Biochemist: Which surface of the target does this antibody Fv cover? The target is a component of actinorhodin polyketide synthase, from actinomycetes.

Target sequence: MRLDELIAILRRCAGADEDVVLDDTIVDTDFESLGYDSIALLEVTSDIERSQHIELGDDAIKVTTTPREVLALVAERGA

Starting design: VH: QVQLQQSGAELMNPGASVKISCKSTGYSFTDSEFEWVKQRPGHGLEWMGEIFVSNGITNHNEKFKGKAIFTADASSNTAYMELSSLTSEDSAVYYCARDSEEPRIVMAYWGQGTLVTVSA VL: DVLMTQTPLSLPVSLGDQASISCRSSQTGNELLLALKLEWYLQKPGQSPKLLIYKASKRASGVPDRVSGSGSGTDFTLKISRVEAEDLGVYYCFQFVKLPGTFGGGTKLEIK

Co-folded model of the target and the binder:
């Protein structure tokens, strides 16, 4: 999964503050700081699982997780 | 003004294969996906699976794994479904659908349907 | 697979009546996500399905105000406040919280 694919998912899921710019600069900013709560991250997780054909589970991505950590997790779980 | 145009009706012999096309015109975006839906005569709608155009990743309803193969041509914004080893149970109308970007809706636009009839 | 149970299977009405269609999910857990991924479709006779409602309650473009969706948890309702001839057809709910996506069995709205 590329960062631009993850950013597209983040934009369409509830949680991002209108004042937060979702671009390459967010790669090390945790999701809580980006405005995502645990419900929004369930939506993000579901969309990643479908678009990448992988299993993550409901606990894999937390409010303290960063986009970089998500990209690494998807790479580990994917083919 | 997004439109999906499917290929025409097919009359097929048992055991044959058929490939249905679904061409999207109008607005498109890189992360788009196509969905395939089966409807047997007098029955409801059944989700078969999907393809993500940018990376070619597919998901199947397990019932159709091995029956249907999904492909796409990103340059022509066209999705394809190939059905193999046709039986009378495959006689149905097959729809393609495509997502919208904002708001993101998985089956925002629908093709006209393709009737596949498998004869004895 | 998540089972979507629609009731009634057939709903005969007179023009101008209110219609109410129920959709119940077998999904356990993550019910808040279900509302975010719950959609309603109408298939008019001889036509392709058309999106009416997304995220349980949001009207798609061009859908009249008389069509509304509501619900939470595992129970969702589509209502038509004053049925018109263009509302006739088969209504389906759909979830995409989990693979595979699943439709309800359909509710046929027809003139009695």
């Amino acid at each position: 999964m590329r960062l631009d694919e993850l950013i597209a998912i983040l934009r369409r899921c509830a949680g991002a503050d209108e004042d937060v710019v979702l671009d390459d600069t967010i790669v090390d900013t945790d999701f809580e700081s980006l405005g995502y709560d645990s419900i929004a991250l369930l939506e993000v997780t579901s969309d990643i699982e479908r678009s990448q054909h992988i299993e993550l589970g409901d606990d894999a991505i937390k409010v303290t997780t960063t986009p970089r950590e998500v990209l690494a997790l998807v790479a580990e779980r994917g083919a | 003004q997004v439109q999906l145009q499917q290929s025409g009706a097919e009359l097929m012999n048992p055991g044959a294969s058929v490939k249905i096309s679904c061409k999207s015109t109008g607005y498109s975006f890189t992360d788009s996906e196509f969905e395939w839906v089966k409807q047997r005569p007098g029955h409801g709608l059944e989700w078969m699976g999907e393809i993500f155009v940018s990376n070619g990743i597919t998901n199947h309803n397990e019932k159709f794994k091995g029956k249907a193969i999904f492909t796409a041509d990103a340059s022509s914004n066209t999705a394809y479904m190939e059905l193999s080893s046709l039986t009378s149970e495959d006689s149905a109308v097959y729809y393609c659908a495509r997502d919208s970007e904002e708001p993101r809706i998985v089956m925002a636009y629908w093709g006209q349907g393709t009737l596949v009839t498998v004869s004895a | 697979d998540v089972l979507m149970t629609q009731t009634p299977l057939s709903l005969p009405v007179s023009l101008g009546d209110q219609a109410s269609i129920s959709c119940r999910s077998s999904q356990t857990g993550n019910e808040l996500l279900l509302a975010l991924k719950l959609e309603w479709y109408l298939q008019k006779p001889g036509q392709s399905p058309k999106l009416l409602i997304y995220k349980a309650s949001k009207r798609a473009s061009g859908v009249p105000d008389r069509v509304s969706g509501s619900g939470s948890g595992t129970d969702f309702t589509l209502k038509i406040s004053r049925v018109e001839a263009e509302d006739l057809g088969v209504y389906y709910c759909f979830q995409f919280v989990k693979l595979p996506g699943t439709f309800g069995g359909g509710t046929k709205l027809e003139i009695k």

Structural biologist: It covers a largely helical face rich in charged residues. The heavy chain surrounds target R50 and S51 and reaches R12, while the light chain extends over I39, L42 and E43. These structures and all binding effects are computed, with no experimental measurements behind them. Binder residues carry H: or L: for heavy or light chain, target residues have no prefix, and numbering is sequential along each chain.

Biochemist: Each step builds on the best design so far, the baseline. What do H:D31Y and H:V106P do?

Structural biologist: Predicted affinity is much higher, and both swaps enter the baseline. In CDR-H1, H:D31 only grazes A8, whereas tyrosine lies against D4, E5 and A8 and hydrogen-bonds to D4. H:P106 gives up a marginal contact with R50. Replacing a negative charge with a ring beside two acids probably helps, though the swaps aren't tested separately.

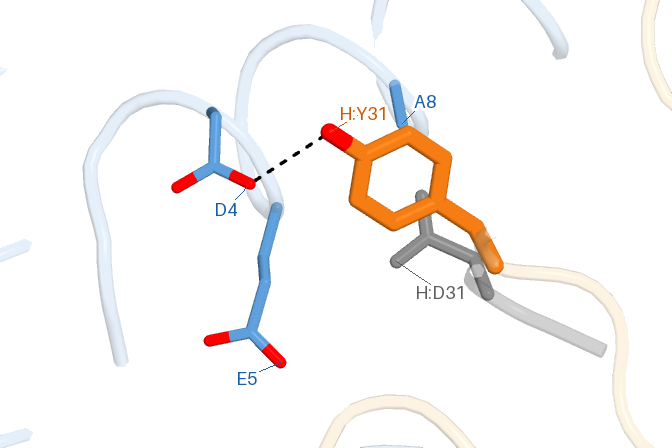
H:D31Y beside D4, E5 and A8, with the old side chain gray, the new one orange and target residues blue. Each close-up shows one of several predicted models, with close polar atoms joined by dashes; some don't hold up in repeat predictions, and the text doesn't count them.

Biochemist: What about H:S54K, L:N30T and L:K55E?

Structural biologist: Predicted binding is far weaker. H:K54 trades serine's hydrogen bond to E5 for a salt bridge with D4, and L:T30 stays marginal. Reversing the charge of L:K55 removes its salt bridge with E43, a plausible cost on this acidic surface.

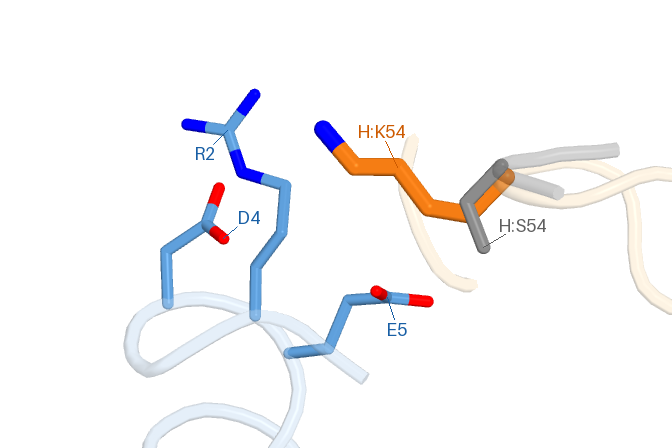
H:S54K with target R2, D4 and E5.

Biochemist: And H:F52D with H:E101W?

Structural biologist: That gives much lower predicted affinity. In CDR-H2, H:F52 rests against R50 and S51; aspartate loses that packing and puts a negative charge near E5. Tryptophan in CDR-H3 gains contact with A8 and R12, apparently without compensating.

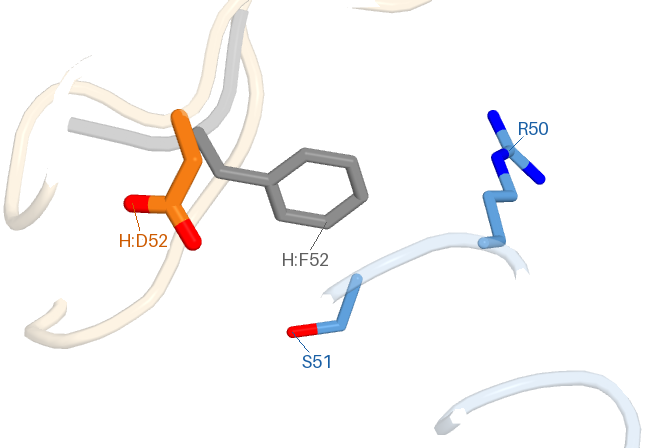
H:F52D with target R50 and S51.

Biochemist: How do H:E33F, H:P103T and L:V97A fare?

Structural biologist: Predicted binding is stronger, so all three are kept. H:E33 forms salt bridges with R12 and R50; phenylalanine instead packs against both arginines and S51. Aromatic rings can suit arginine's flat, charged end, which may explain the gain. The other two positions make no steady target contact before or after, but could act indirectly.

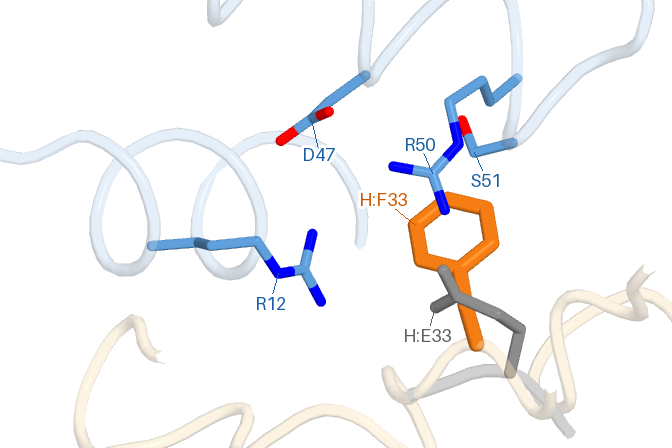
H:E33F among target R12, D47, R50 and S51.

Biochemist: What follows from H:I57F and L:N30G?

Structural biologist: Predicted affinity is lower. Phenylalanine touches Q52 and H53 just as isoleucine does, and glycine loses only faint contacts with L42 and D58. The contacts don't clearly explain the drop.

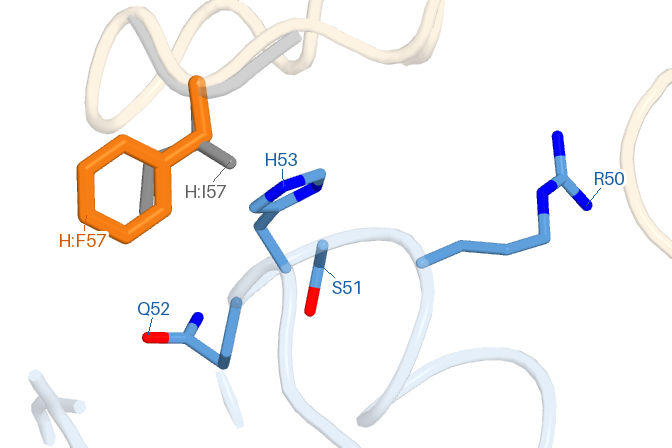
H:I57F near target S51, Q52 and H53.

Biochemist: Suppose the swaps are H:S54Y, L:N30P and L:L33R?

Structural biologist: Modelled binding is much weaker. L:R33 gains salt bridges with E49 and D58 but loses leucine's hydrophobic contact with L42, while L:P30 only brushes D58. H:Y54 hydrogen-bonds to D4 in place of E5. Meanwhile H:Y31, H:F33 and H:F52 each lose a packing partner, suggesting that the new contacts come at the expense of the existing fit.

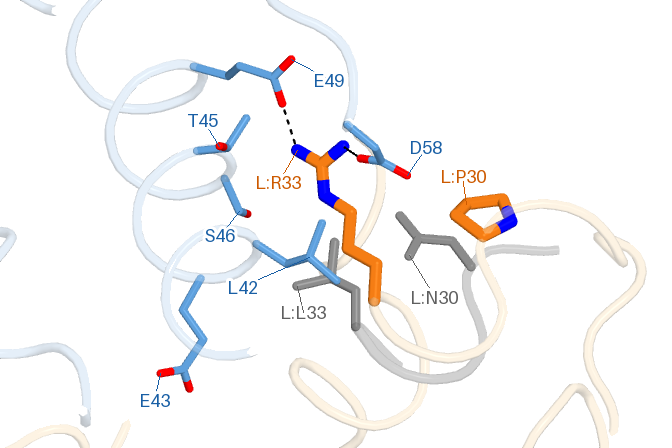
L:L33R and L:N30P with target L42, S46, E49 and D58.

Biochemist: What happens with H:R104L and L:K55H?

Structural biologist: Predicted affinity is essentially unchanged, and the baseline stays. H:R104 lies along R11, R12 and A14; leucine keeps R12 and picks up C13. Histidine turns the salt bridge with E43 into a hydrogen bond. Each seems to preserve part of the old role.

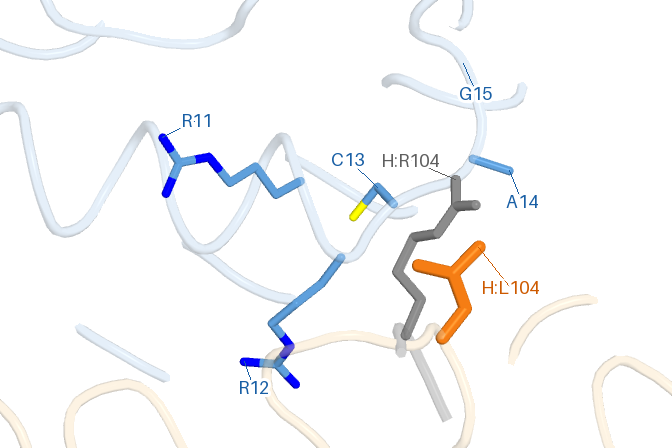
H:R104L beside target R11, R12, C13 and A14.

Biochemist: And H:F33M plus H:I57L?

Structural biologist: Binding is predicted to be weaker. Leucine retains Q52 and H53, but methionine merely skims R50 where the ring engages R12, R50 and S51. Hydrophobic character alone appears insufficient between these arginines.

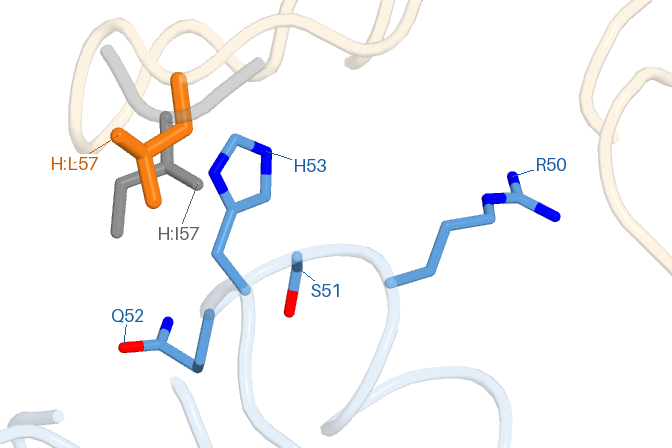
H:I57L near target S51, Q52 and H53.

Biochemist: How about H:Y31N with L:L36F?

Structural biologist: Predicted affinity falls sharply. Asparagine keeps A8 and a backbone hydrogen bond to R12, but loses tyrosine's contacts with D4 and E5. L:F36 sits more firmly against I39 than leucine does, so the missing tyrosine is the likelier cause.

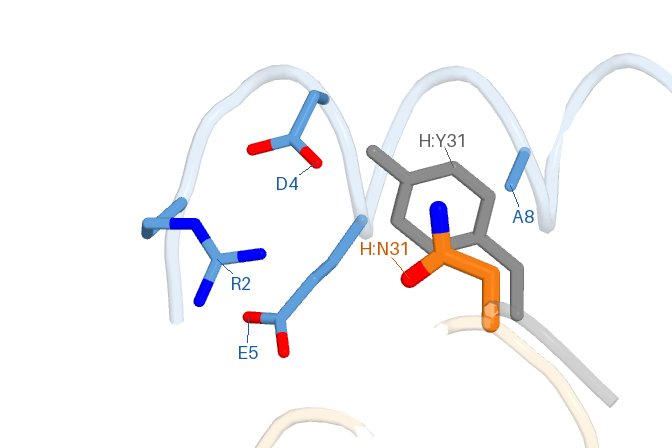
H:Y31N with target D4, E5 and A8.

Biochemist: What do H:Y31D, H:R104P and L:G29S give?

Structural biologist: Far weaker predicted binding. H:D31 retains only the backbone bond to R12 and returns a negative charge to an acidic neighborhood. Proline leaves R11 and A14, lying against R12, C13, E43 and D47, while neither L:G29 nor L:S29 holds a contact. Losing tyrosine again looks costly, although proline may also reshape CDR-H3.

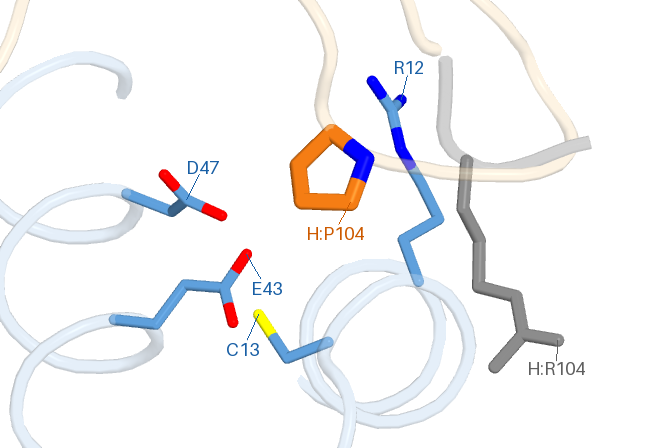
H:R104P with target R12, C13, E43 and D47, the old binder laid onto the new pose.

Biochemist: Take H:S54Y, H:R104A and L:N30V. What is the result?

Structural biologist: Computed affinity is lower. Tyrosine adds packing against R2 and shifts a hydrogen bond from E5 to D4. Alanine keeps R12 but no longer reaches R11 or A14, and valine loses asparagine's glancing contacts. The cost can't be assigned to one swap.

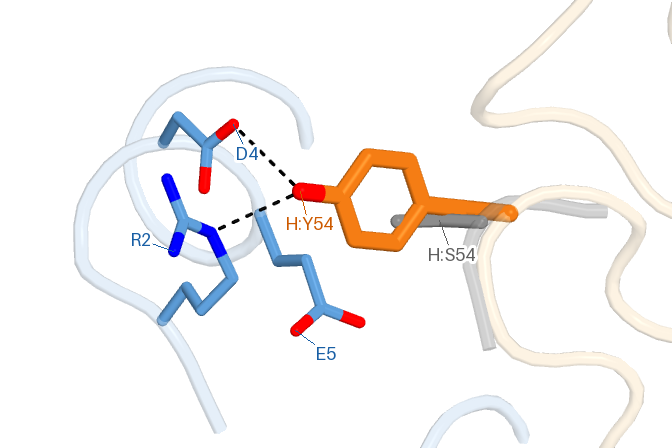
H:S54Y beside target R2, D4 and E5.

Biochemist: And H:F52Q with L:N30Y?

Structural biologist: This step makes predicted binding much weaker. In the baseline, H:F52 packs against E5 and S51; glutamine scarcely reaches S51, and nearby H:S54 loses its hydrogen bonds to R2 and E5. L:Y30 finds no lasting partner. Since glutamine is neutral, the ring's packing probably matters beyond simply avoiding charge repulsion.

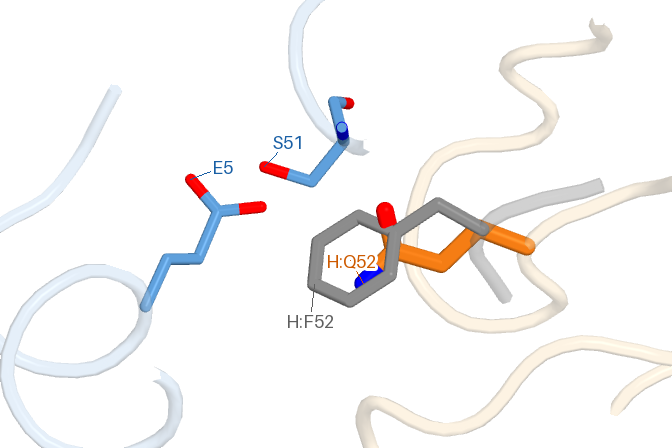
H:F52Q with target E5 and S51.

Biochemist: What about two tyrosines, H:N55Y and H:R104Y?

Structural biologist: Expected affinity is far lower. H:Y55 exchanges a hydrogen bond to the S51 backbone for contacts with E5 and Q52. H:Y104 keeps R11 and R12 but loses A14. H:F33 also separates from R12, and H:F52 from E5, so the added rings may displace their neighbors.

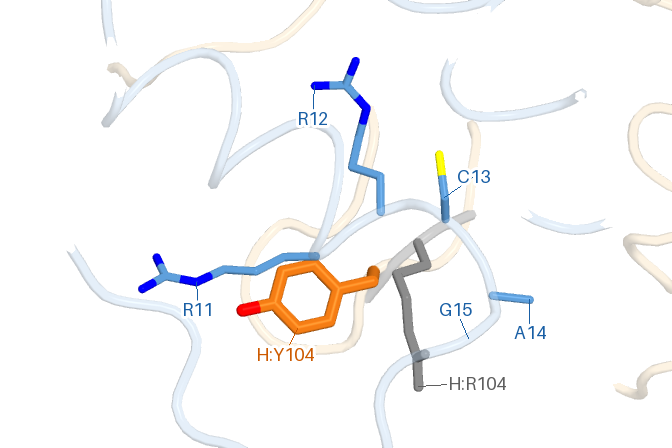
H:R104Y near target R11, R12 and A14.

Biochemist: On the light chain, what do L:L32Y and L:F96L do?

Structural biologist: Predicted affinity is higher, and both join the baseline. L:L32 packs against L42, whereas tyrosine only grazes I39 and L42. In CDR-L3, L:L96 keeps phenylalanine's contact with R50. H:I57 gains S51, perhaps through a small shift in fit, but the contacts offer no clear explanation.

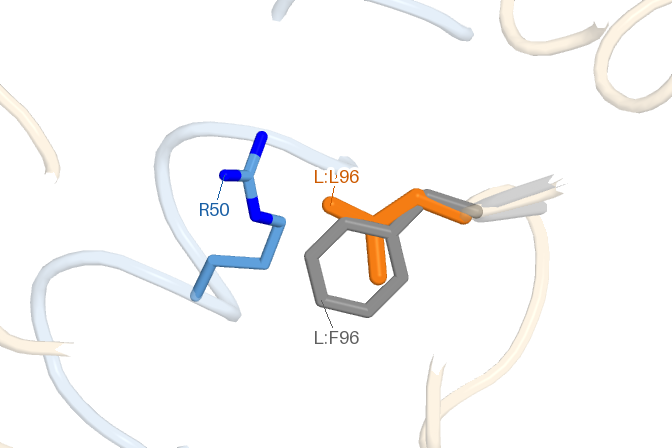
L:F96L beside target R50.

Biochemist: How does H:S54Y fare alongside H:I57L?

Structural biologist: Predicted binding weakens greatly. Tyrosine adds packing against R2 but forfeits serine's hydrogen bond to E5. Leucine holds Q52 and H53 while losing S51. Serine's small size and isoleucine's branching may both suit this stretch of CDR-H2.

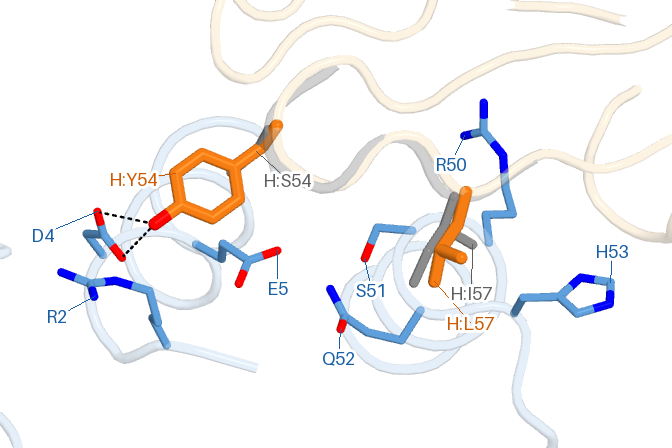
H:I57L and H:S54Y with target R2, E5, S51, Q52 and H53.

Biochemist: And H:F33Q with H:N59Q?

Structural biologist: The pair has lower predicted affinity. H:Q59 preserves the hydrogen bonds to H53 and the R50 backbone and adds packing. H:Q33, however, replaces the ring's broad contact with a hydrogen bond to R12, and H:E35 loses its salt bridge with R50. Those losses probably outweigh the gains.

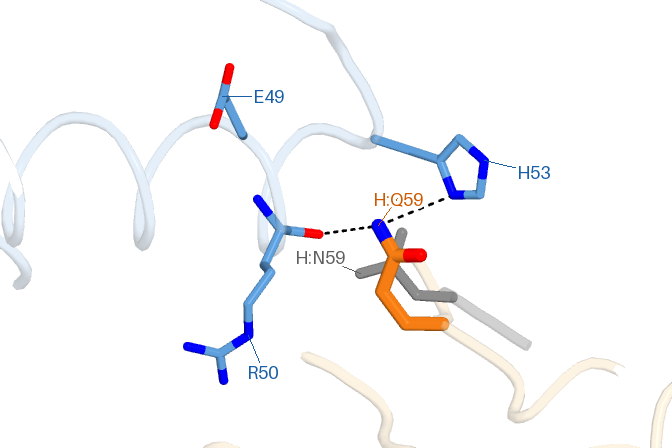
H:N59Q near target E49, R50 and H53.

Biochemist: What comes of H:Y31H and H:F52L?

Structural biologist: Binding is predicted to be much weaker. Histidine still hydrogen-bonds to D4 but no longer packs against it, and leucine keeps S51 while losing E5. H:F33 and H:S54 lose contacts too. Even fairly similar side chains seem too small to maintain this fit.

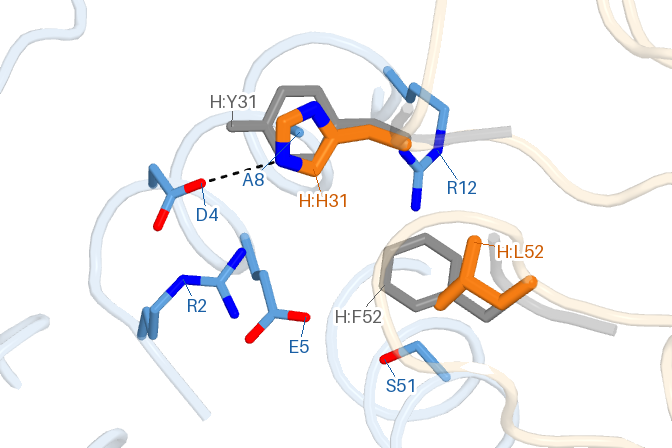
H:Y31H and H:F52L with target D4, E5, A8, R12 and S51.

Biochemist: What about H:F33Q combined with H:F52D?

Structural biologist: Predicted affinity is far lower. Glutamine only brushes R50, abandoning the ring's packing against R12 and S51. Aspartate hydrogen-bonds to S51 but sits near E5, where repulsion is likely. New hydrogen bonds from H:N55 apparently can't replace the two rings.

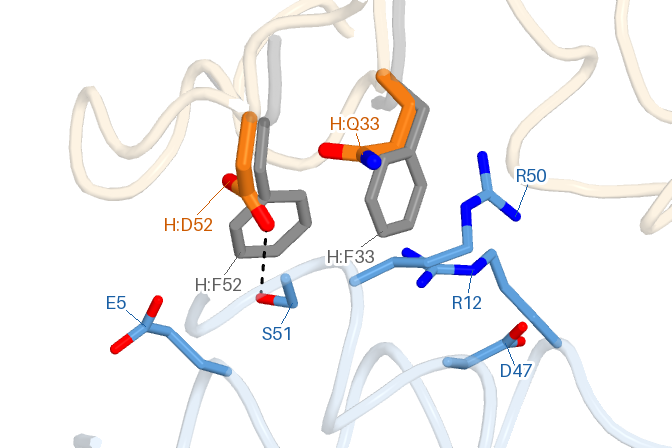
H:F33Q and H:F52D with target E5, R12, R50 and S51.

Biochemist: Which design comes out best overall?

Structural biologist: The one carrying H:D31Y, H:E33F, H:P103T, H:V106P, L:L32Y, L:F96L and L:V97A. Its predicted binding is much stronger than the starting design's, and its interface is modelled with confidence.

Final design: VH: QVQLQQSGAELMNPGASVKISCKSTGYSFTYSFFEWVKQRPGHGLEWMGEIFVSNGITNHNEKFKGKAIFTADASSNTAYMELSSLTSEDSAVYYCARDSEETRIPMAYWGQGTLVTVSA VL: DVLMTQTPLSLPVSLGDQASISCRSSQTGNEYLLALKLEWYLQKPGQSPKLLIYKASKRASGVPDRVSGSGSGTDFTLKISRVEAEDLGVYYCFQLAKLPGTFGGGTKLEIK

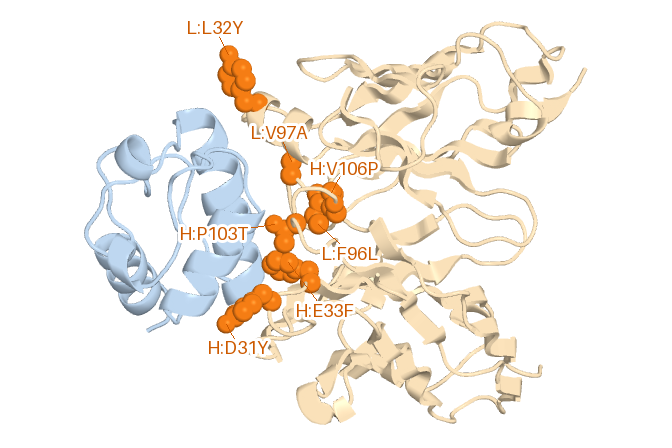
The final complex, with the target pale blue, the binder pale orange and side chains that differ from the start as orange spheres.

Biochemist: So what does this target want from a binder?

Structural biologist: The predictions favor three heavy-chain aromatics on this charged face: H:Y31 over D4, E5 and A8, H:F33 against R12 and R50, and H:F52 between E5 and S51. Every step changes several residues, so these individual preferences are inferences.

Around the rings, the favored design has small polar side chains at H:S54 and H:N55, a hydrogen-bonding amide at H:N59 and a branched hydrophobe at H:I57. Leucines L:L33, L:L36 and L:L96 cover L42, I39 and R50, respectively. Complementary charges complete the interface: H:E35 and H:E50 pair with R50, H:D99 with R12, L:K37 with D47 and L:K55 with E43. There is some latitude, since H:R104L and L:K55H together leave predicted binding about the same.

The predictions argue against shrinking the three aromatics, putting acids in place of H:Y31, H:F52 or L:K55, and adding bulk at H:S54 or H:N55. New contacts tend not to raise predicted affinity when the aromatic packing loosens around them.